Nanobody variants modelled against a PCRF domain-containing protein

The target is a PCRF domain-containing protein from Planctomycetota.

Target sequence: MVEPAQMSGGPDSNVDRAVADYVNRLSDEHKMLVALKSQLYGGSWDPMVDDLRNRLAGKPYIFKLVHRIQDDIERIEEMRKFEDEHKVDLADFVELS

Starting nanobody, numbered sequentially along the chain: QVQLVESGGGVVQPGRSLRLSCAASGFTLPVASSGWYRQAPGKQRELVASISHGGGSTNYADSVKGRFTISRDNSKNTMYLQMNSLKPEDTAVYYCAKDVPLSVTELETYWGQGTQVTVSS

Backbone model:
Amino acid sequence: MVEPAQMSGGPDSNVDRAVADYVNRLSDEHKMLVALKSQLYGGSWDPMVDDLRNRLAGKPYIFKLVHRIQDDIERIEEMRKFEDEHKVDLADFVELS
Amino acid sequence: QVQLVESGGGVVQPGRSLRLSCAASGFTLPVASSGWYRQAPGKQRELVASISHGGGSTNYADSVKGRFTISRDNSKNTMYLQMNSLKPEDTAVYYCAKDVPLSVTELETYWGQGTQVTVSS
Repeated sequence: MVEPAQMSGGPDSNVDRAVADYVNRLSDEHKMLVALKSQLYGGSWDPMVDDLRNRLAGKPYIFKLVHRIQDDIERIEEMRKFEDEHKVDLADFVELS
Repeated sequence: QVQLVESGGGVVQPGRSLRLSCAASGFTLPVASSGWYRQAPGKQRELVASISHGGGSTNYADSVKGRFTISRDNSKNTMYLQMNSLKPEDTAVYYCAKDVPLSVTELETYWGQGTQVTVSS
């Protein structure tokens, strides 16, 4: 018989597995952003996004930098959405060093 | 205090191999990327190889692709450059470097003192 849906297992068990799977798929760029949030930005994404947007507005002439900044903003918003949905702080799960 | 120390340079014949090491200490902030640069006499310093914080992304100068490999051992806080099939054109002082974020948009690069690699017949 088909096993019961995995998402109907105990809430702590399913959340732990989903978070672990997500953290295991994070790129080096994602993990660096989590480390910066924790170590330089007081655990908040907002001032990081503000800095990225300000830098983008200040020097749009440098195309490689523009692309990297835009990618980092997207990474942060993806991670923030995940944190909001699962009620976690990724800094608790990502190796910061 | 931050310190980067290169070792493993020397004089070798063409076609031989060398492995450079870069031992790091005193870093209290995350390192965004690490790399090897080289500077030949009368030339500008150039990137040879780089590796990202998590080790999943590497980049190589075209002139060394297929011959050099960057790697690291986090348990020893040491980065390596394996240099195979060495050519006289590889003769240079090799520097290790680490990029440390001051913010999400700003980096500071720390440099070692360099190690000489000489490839001569």

All structures and binding effects are model predictions, and experiments might show otherwise.

Step 1. With V104→S installed, the nanobody is predicted to be a far poorer binder. V104, in CDR3, sits against target L36, Y41, M48 and L52 and makes a backbone hydrogen bond to Y41. The serine variant cannot be placed reliably, plausibly because a small polar side chain leaves this hydrophobic patch unfilled. The starting design remains the current lead.

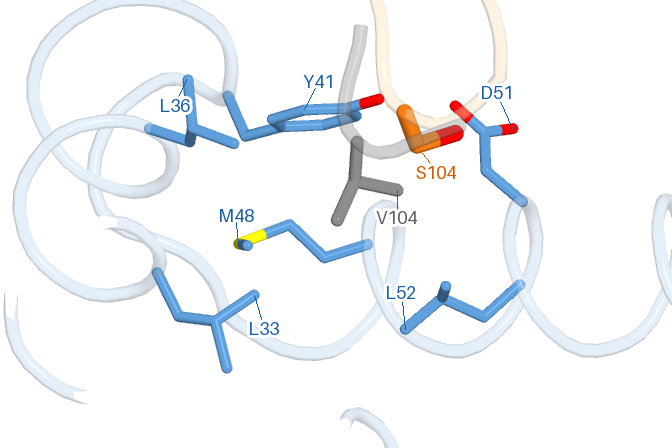
V104→S laid onto the earlier design's pose near target L36, Y41, M48 and L52, with the old side chain gray, the new one orange and target residues blue. Dashes in these pictures mark polar contacts in a single prediction; only those that persist from model to model count as bonds in the text.

Step 2. Swap in G54→F and predicted binding becomes stronger. The CDR2 glycine only grazes target D28, whereas phenylalanine lies against D28, K31, M32 and V94. Its ring probably covers nonpolar surface that glycine cannot reach, including the hydrocarbon stem of the lysine. This variant becomes the current lead.

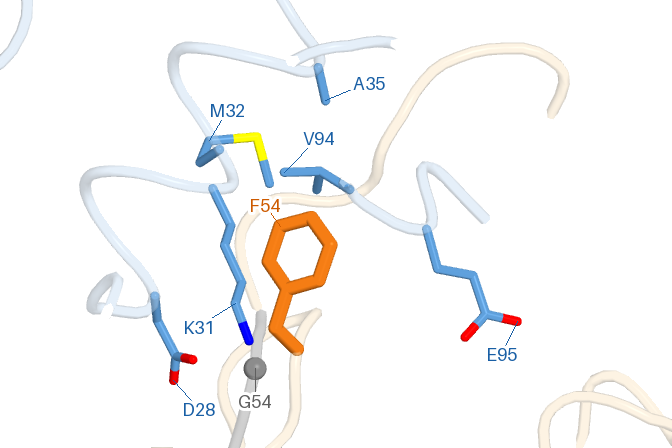
G54→F beside target D28, K31, M32 and V94.

Step 3. Introduced into the current lead, S103→L impairs modelled binding. S103, in CDR3, lightly brushes target L36, L40, Y41 and D51, and leucine keeps only faint contact with the last three. The replacement appears to add hydrophobic bulk near an acidic residue without burying it, and it is dropped.

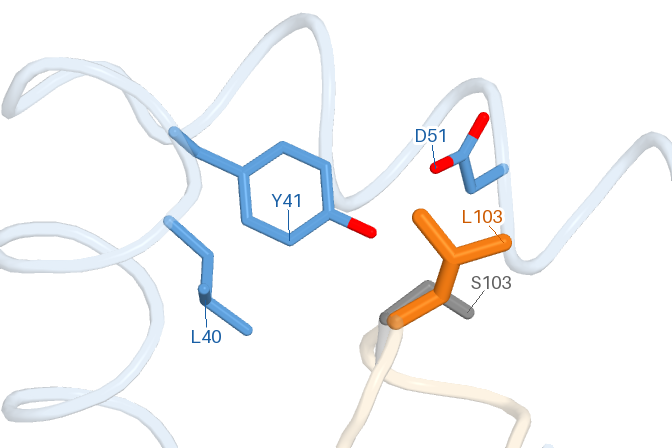
S103→L beside target L40, Y41 and D51.

Step 4. In the V104→Y variant, predicted recognition of the target is much poorer. Valine's fit among target L36, Y41, M48 and L52 gives way to a complex with no dependable geometry. The site may be too tight for a phenol ring, and valine stays.

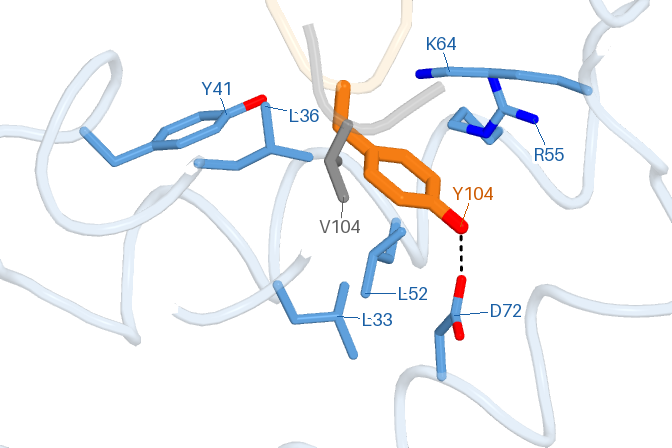
V104→Y with target L36, Y41, L52 and R55.

Step 5. Consider P30→V/S103→I/V104→F, which is predicted to hurt binding severely. In the current lead, P30 of CDR1 rests on target M32 and Q39, S103 is peripheral, and V104 occupies the hydrophobic patch. No reliable binding mode emerges for the variant. Crowding at position 104 would agree with step 4, but the three effects cannot be separated. None of the replacements is kept.

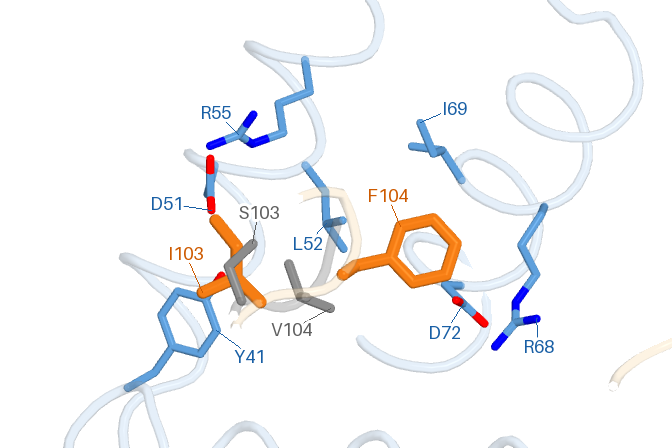
S103→I/V104→F with target Y41, D51, L52 and R55.

Step 6. The F54→N variant is expected to bind far less tightly than the current lead. Of the four target residues that phenylalanine covers, asparagine retains only K31, losing D28, M32 and V94. A short polar amide seems a poor substitute for a broad ring, and the lead is unchanged.

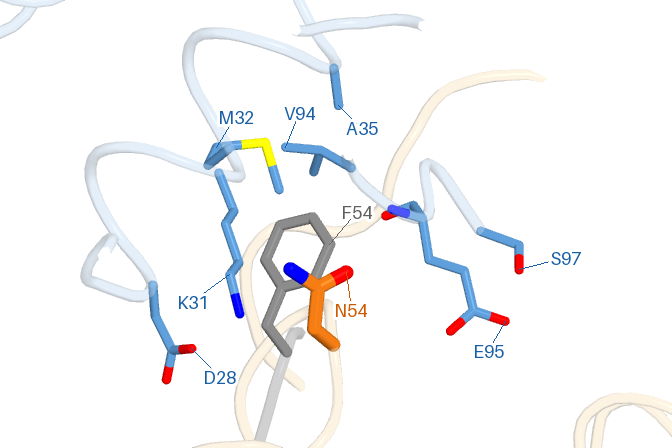
F54→N beside target D28, K31, M32 and V94.

Step 7. With S103→I in place, the model predicts an inferior binder. Like leucine, isoleucine loses serine's marginal contact with target L36 and merely skims L40, Y41 and D51. This edge of the interface apparently offers little to an aliphatic side chain of either shape, and serine is retained.

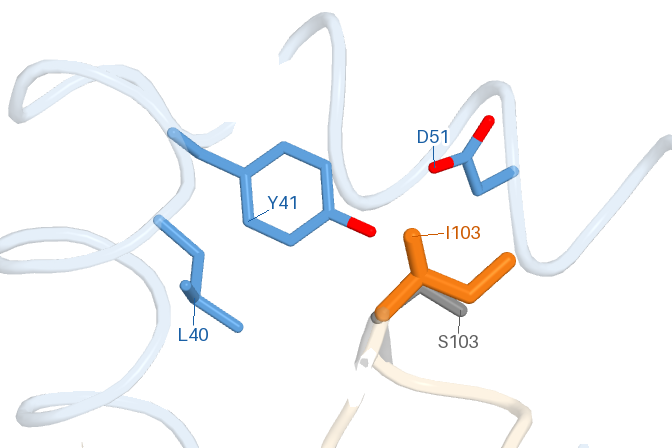
S103→I beside target L40, Y41 and D51.

Step 8. Swap in P101→I and the nanobody ends up a much weaker binder in the model. P101, in CDR3, lies against target L36, while the isoleucine variant has no well-defined placement. Both residues are nonpolar, so proline's compact shape or its restraint of the loop backbone may be what matters. Proline stays.

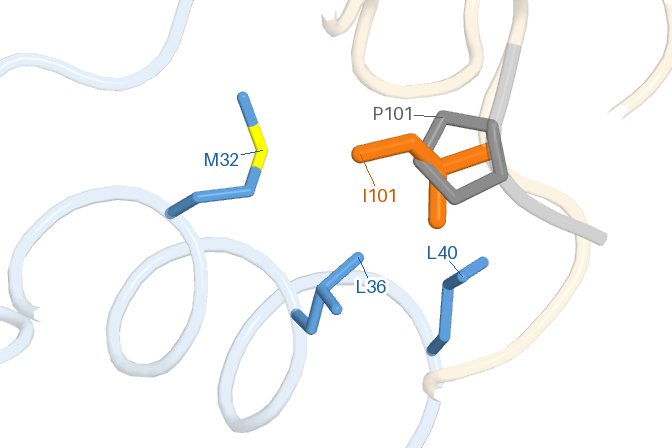
P101→I near target M32, L36 and L40.

Step 9. Applied to the current lead, L29→Y/S52→M/S103→I greatly impairs predicted binding. Beforehand, L29 of CDR1 contacts target L40, S52 of CDR2 hydrogen-bonds to target D28, and S103 makes only glancing contacts. The variant's contacts are too uncertain to describe. Methionine cannot reproduce serine's hydroxyl bond, and S103→I is unfavorable alone, but each replacement's share of the loss is unknown. The set is discarded.

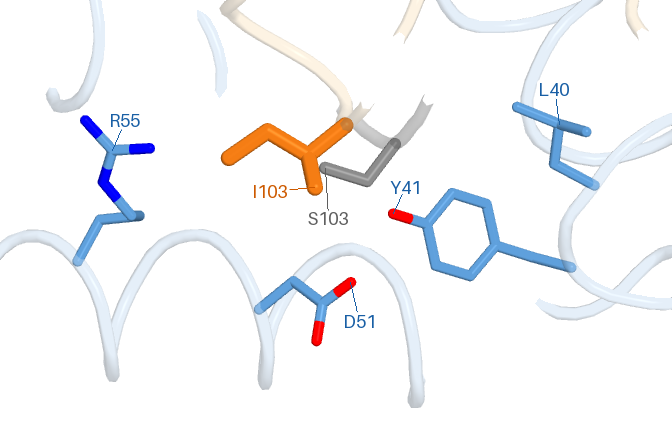
S103→I with target L40, Y41, D51 and R55.

Step 10. In the A32→F/S52→Y/G55→Y variant, computed recognition is far poorer. In the lead, A32 of CDR1 just reaches target M32, while S52 bonds to target D28 and G55 lies at that aspartate's fringe. With three added rings, the model finds no convincing arrangement. Crowding around D28 is one possible cause, and the lead stands.

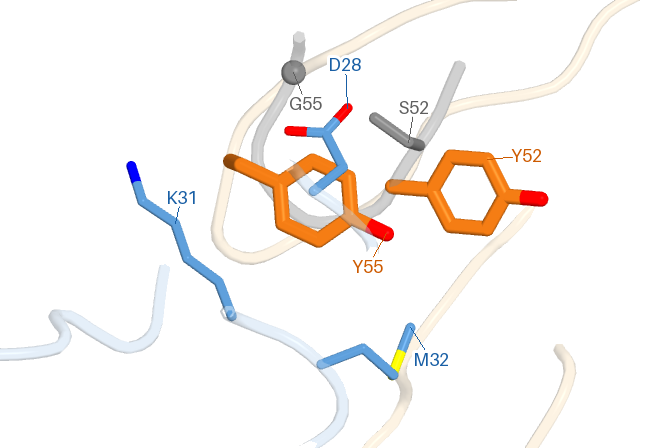
S52→Y/G55→Y near target D28, K31 and M32.

Step 11. Consider H53→T/F54→Y/S57→A, all in CDR2, which together weaken predicted binding. H53 contacts target M32 and S97, whereas threonine holds no consistent contact. Y54 keeps target D28, K31 and M32 but loses V94, and A57 only brushes target D28, to which S57 makes a backbone hydrogen bond. Any of these losses could contribute, and the combination is not carried forward.

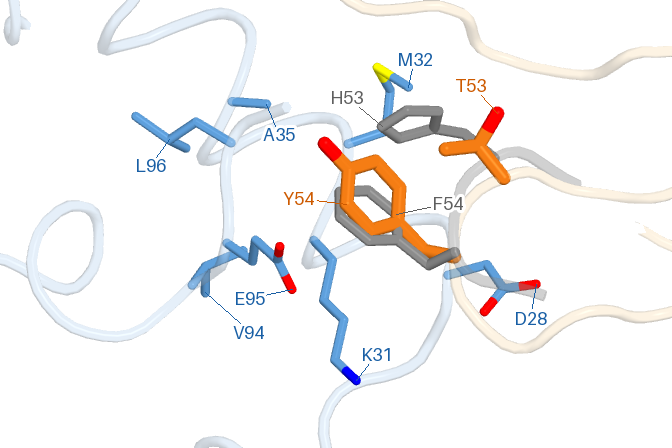
H53→T/F54→Y with target D28, K31, M32 and V94.

Step 12. The V104→L variant is expected to bind much less tightly than the current lead. Valine nestles among target L36, Y41, M48 and L52, yet leucine, just one carbon larger, yields no trustworthy complex. Hydrophobicity alone thus seems insufficient, and valine's size or its branching close to the backbone probably matters. Valine is kept.

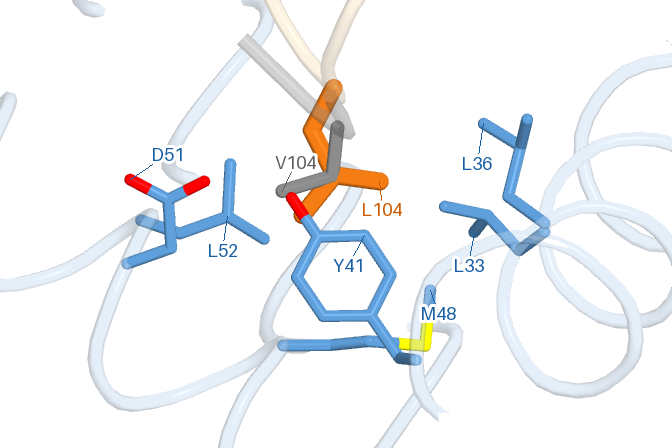
V104→L beside target L36, Y41, M48 and L52.

Step 13. With L29→F/F54→L/S103→N installed, the nanobody is predicted to be an inferior binder. Binder position 29 trades target L40 for A35, Q39, L96 and S97. L54 holds target D28 and K31 but gives up M32 and V94, and N103 remains marginal beside target L40, Y41 and D51. Reduced coverage at position 54 may outweigh the new CDR1 contacts, although no replacement is isolated here. The lead is unchanged.

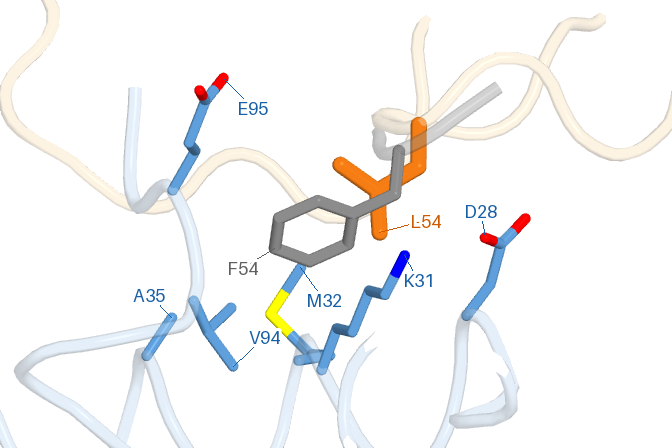
F54→L beside target D28, K31, M32 and V94.

Step 14. Swap in A32→Y/F54→Y/G56→A and modelled binding ends up stronger. Where alanine hardly reaches target M32, binder Y32 lies against M32, L36 and L65. Y54 leaves target M32, keeps D28, K31 and V94, and adds E95, including a hydrogen bond to its backbone. A56 preserves glycine's backbone hydrogen bond to target D28. Elsewhere, binder L29 takes over target Q39 from P30, P30 gains target L96, and H53 bonds to the backbone of target S97. Added nonpolar burial and a closer hold on the target's C-terminal tail plausibly explain the gain. All three replacements enter the current lead.

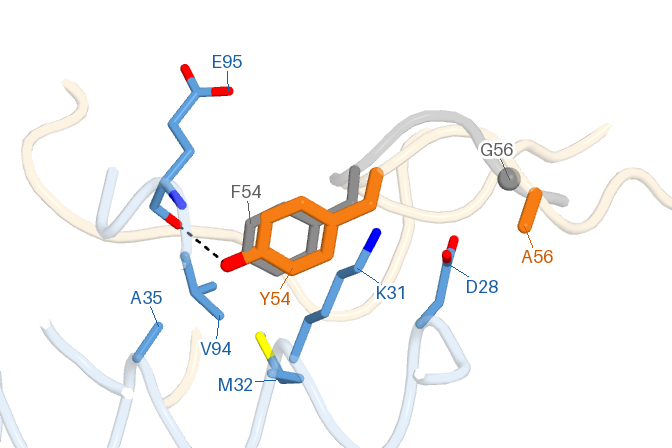
F54→Y/G56→A with target D28, K31, V94 and E95.

Step 15. Introduced into the current lead, Y54→F impairs predicted binding. Phenylalanine regains target M32 but loses E95 and the hydrogen bond to its backbone. Binder S57 gains a backbone bond to target D28, but binder P30, Y32 and H53 lose their respective links to target L96, L65 and the S97 backbone. Since only a hydroxyl is removed, that group appears to help seat the surrounding interface in this background. Tyrosine stays.

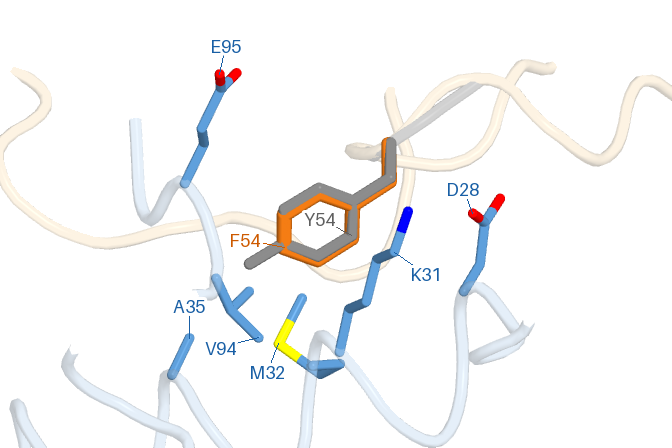
Y54→F beside target D28, K31, M32, V94 and E95.

Step 16. In the Y32→L variant, predicted recognition is much poorer. Leucine keeps target M32 but not L36 or L65. Binder P30 shifts from target L96 to Q39, L29 loses Q39, and Y54 exchanges target V94 for M32. Tyrosine's longer reach probably bridges a surface that leucine cannot span, and the replacement is dropped.

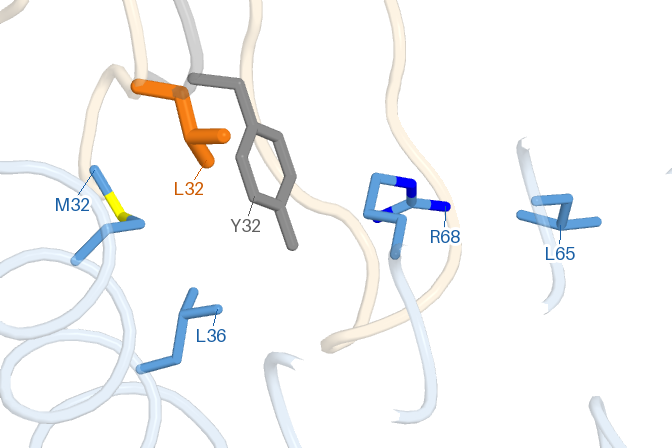
Y32→L near target M32, L36, L65 and R68.

The best design overall is that of step 14, which differs from the start by A32→Y/G54→Y/G56→A. It is predicted to bind far better than the start, with moderate confidence in the modelled interface.

Final sequence: QVQLVESGGGVVQPGRSLRLSCAASGFTLPVYSSGWYRQAPGKQRELVASISHYGASTNYADSVKGRFTISRDNSKNTMYLQMNSLKPEDTAVYYCAKDVPLSVTELETYWGQGTQVTVSS

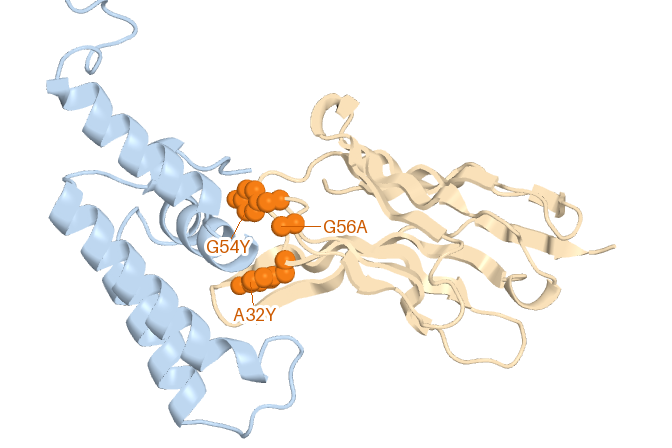
The whole final complex, with the target pale blue, the binder pale orange and side chains that differ from the start as orange spheres.

Against this target, the predictions favor tyrosine at two binder positions: 32, spanning target M32, L36 and L65, and 54, covering target D28, K31 and V94 while bonding to the E95 backbone. In CDR3 they favor proline at 101 and compact valine at 104, the latter against target L36, Y41, M48 and L52. Small binder residues at 52, 55 and 56 supply hydrogen bonds to target D28, although A56 has no separately established benefit. Binder L29, P30, H53, T105 and L107 extend the modelled interface, as do salt bridges from binder D99 to target K64 and binder E106 to target R55, but none of these is varied alone.

The predictions disfavor serine or larger side chains at binder position 104, isoleucine at 101, leucine or isoleucine in place of serine at 103, glycine or asparagine at 54, and leucine at 32. Bulk at 52 and 55 also looks risky, though that evidence comes only from combined replacements.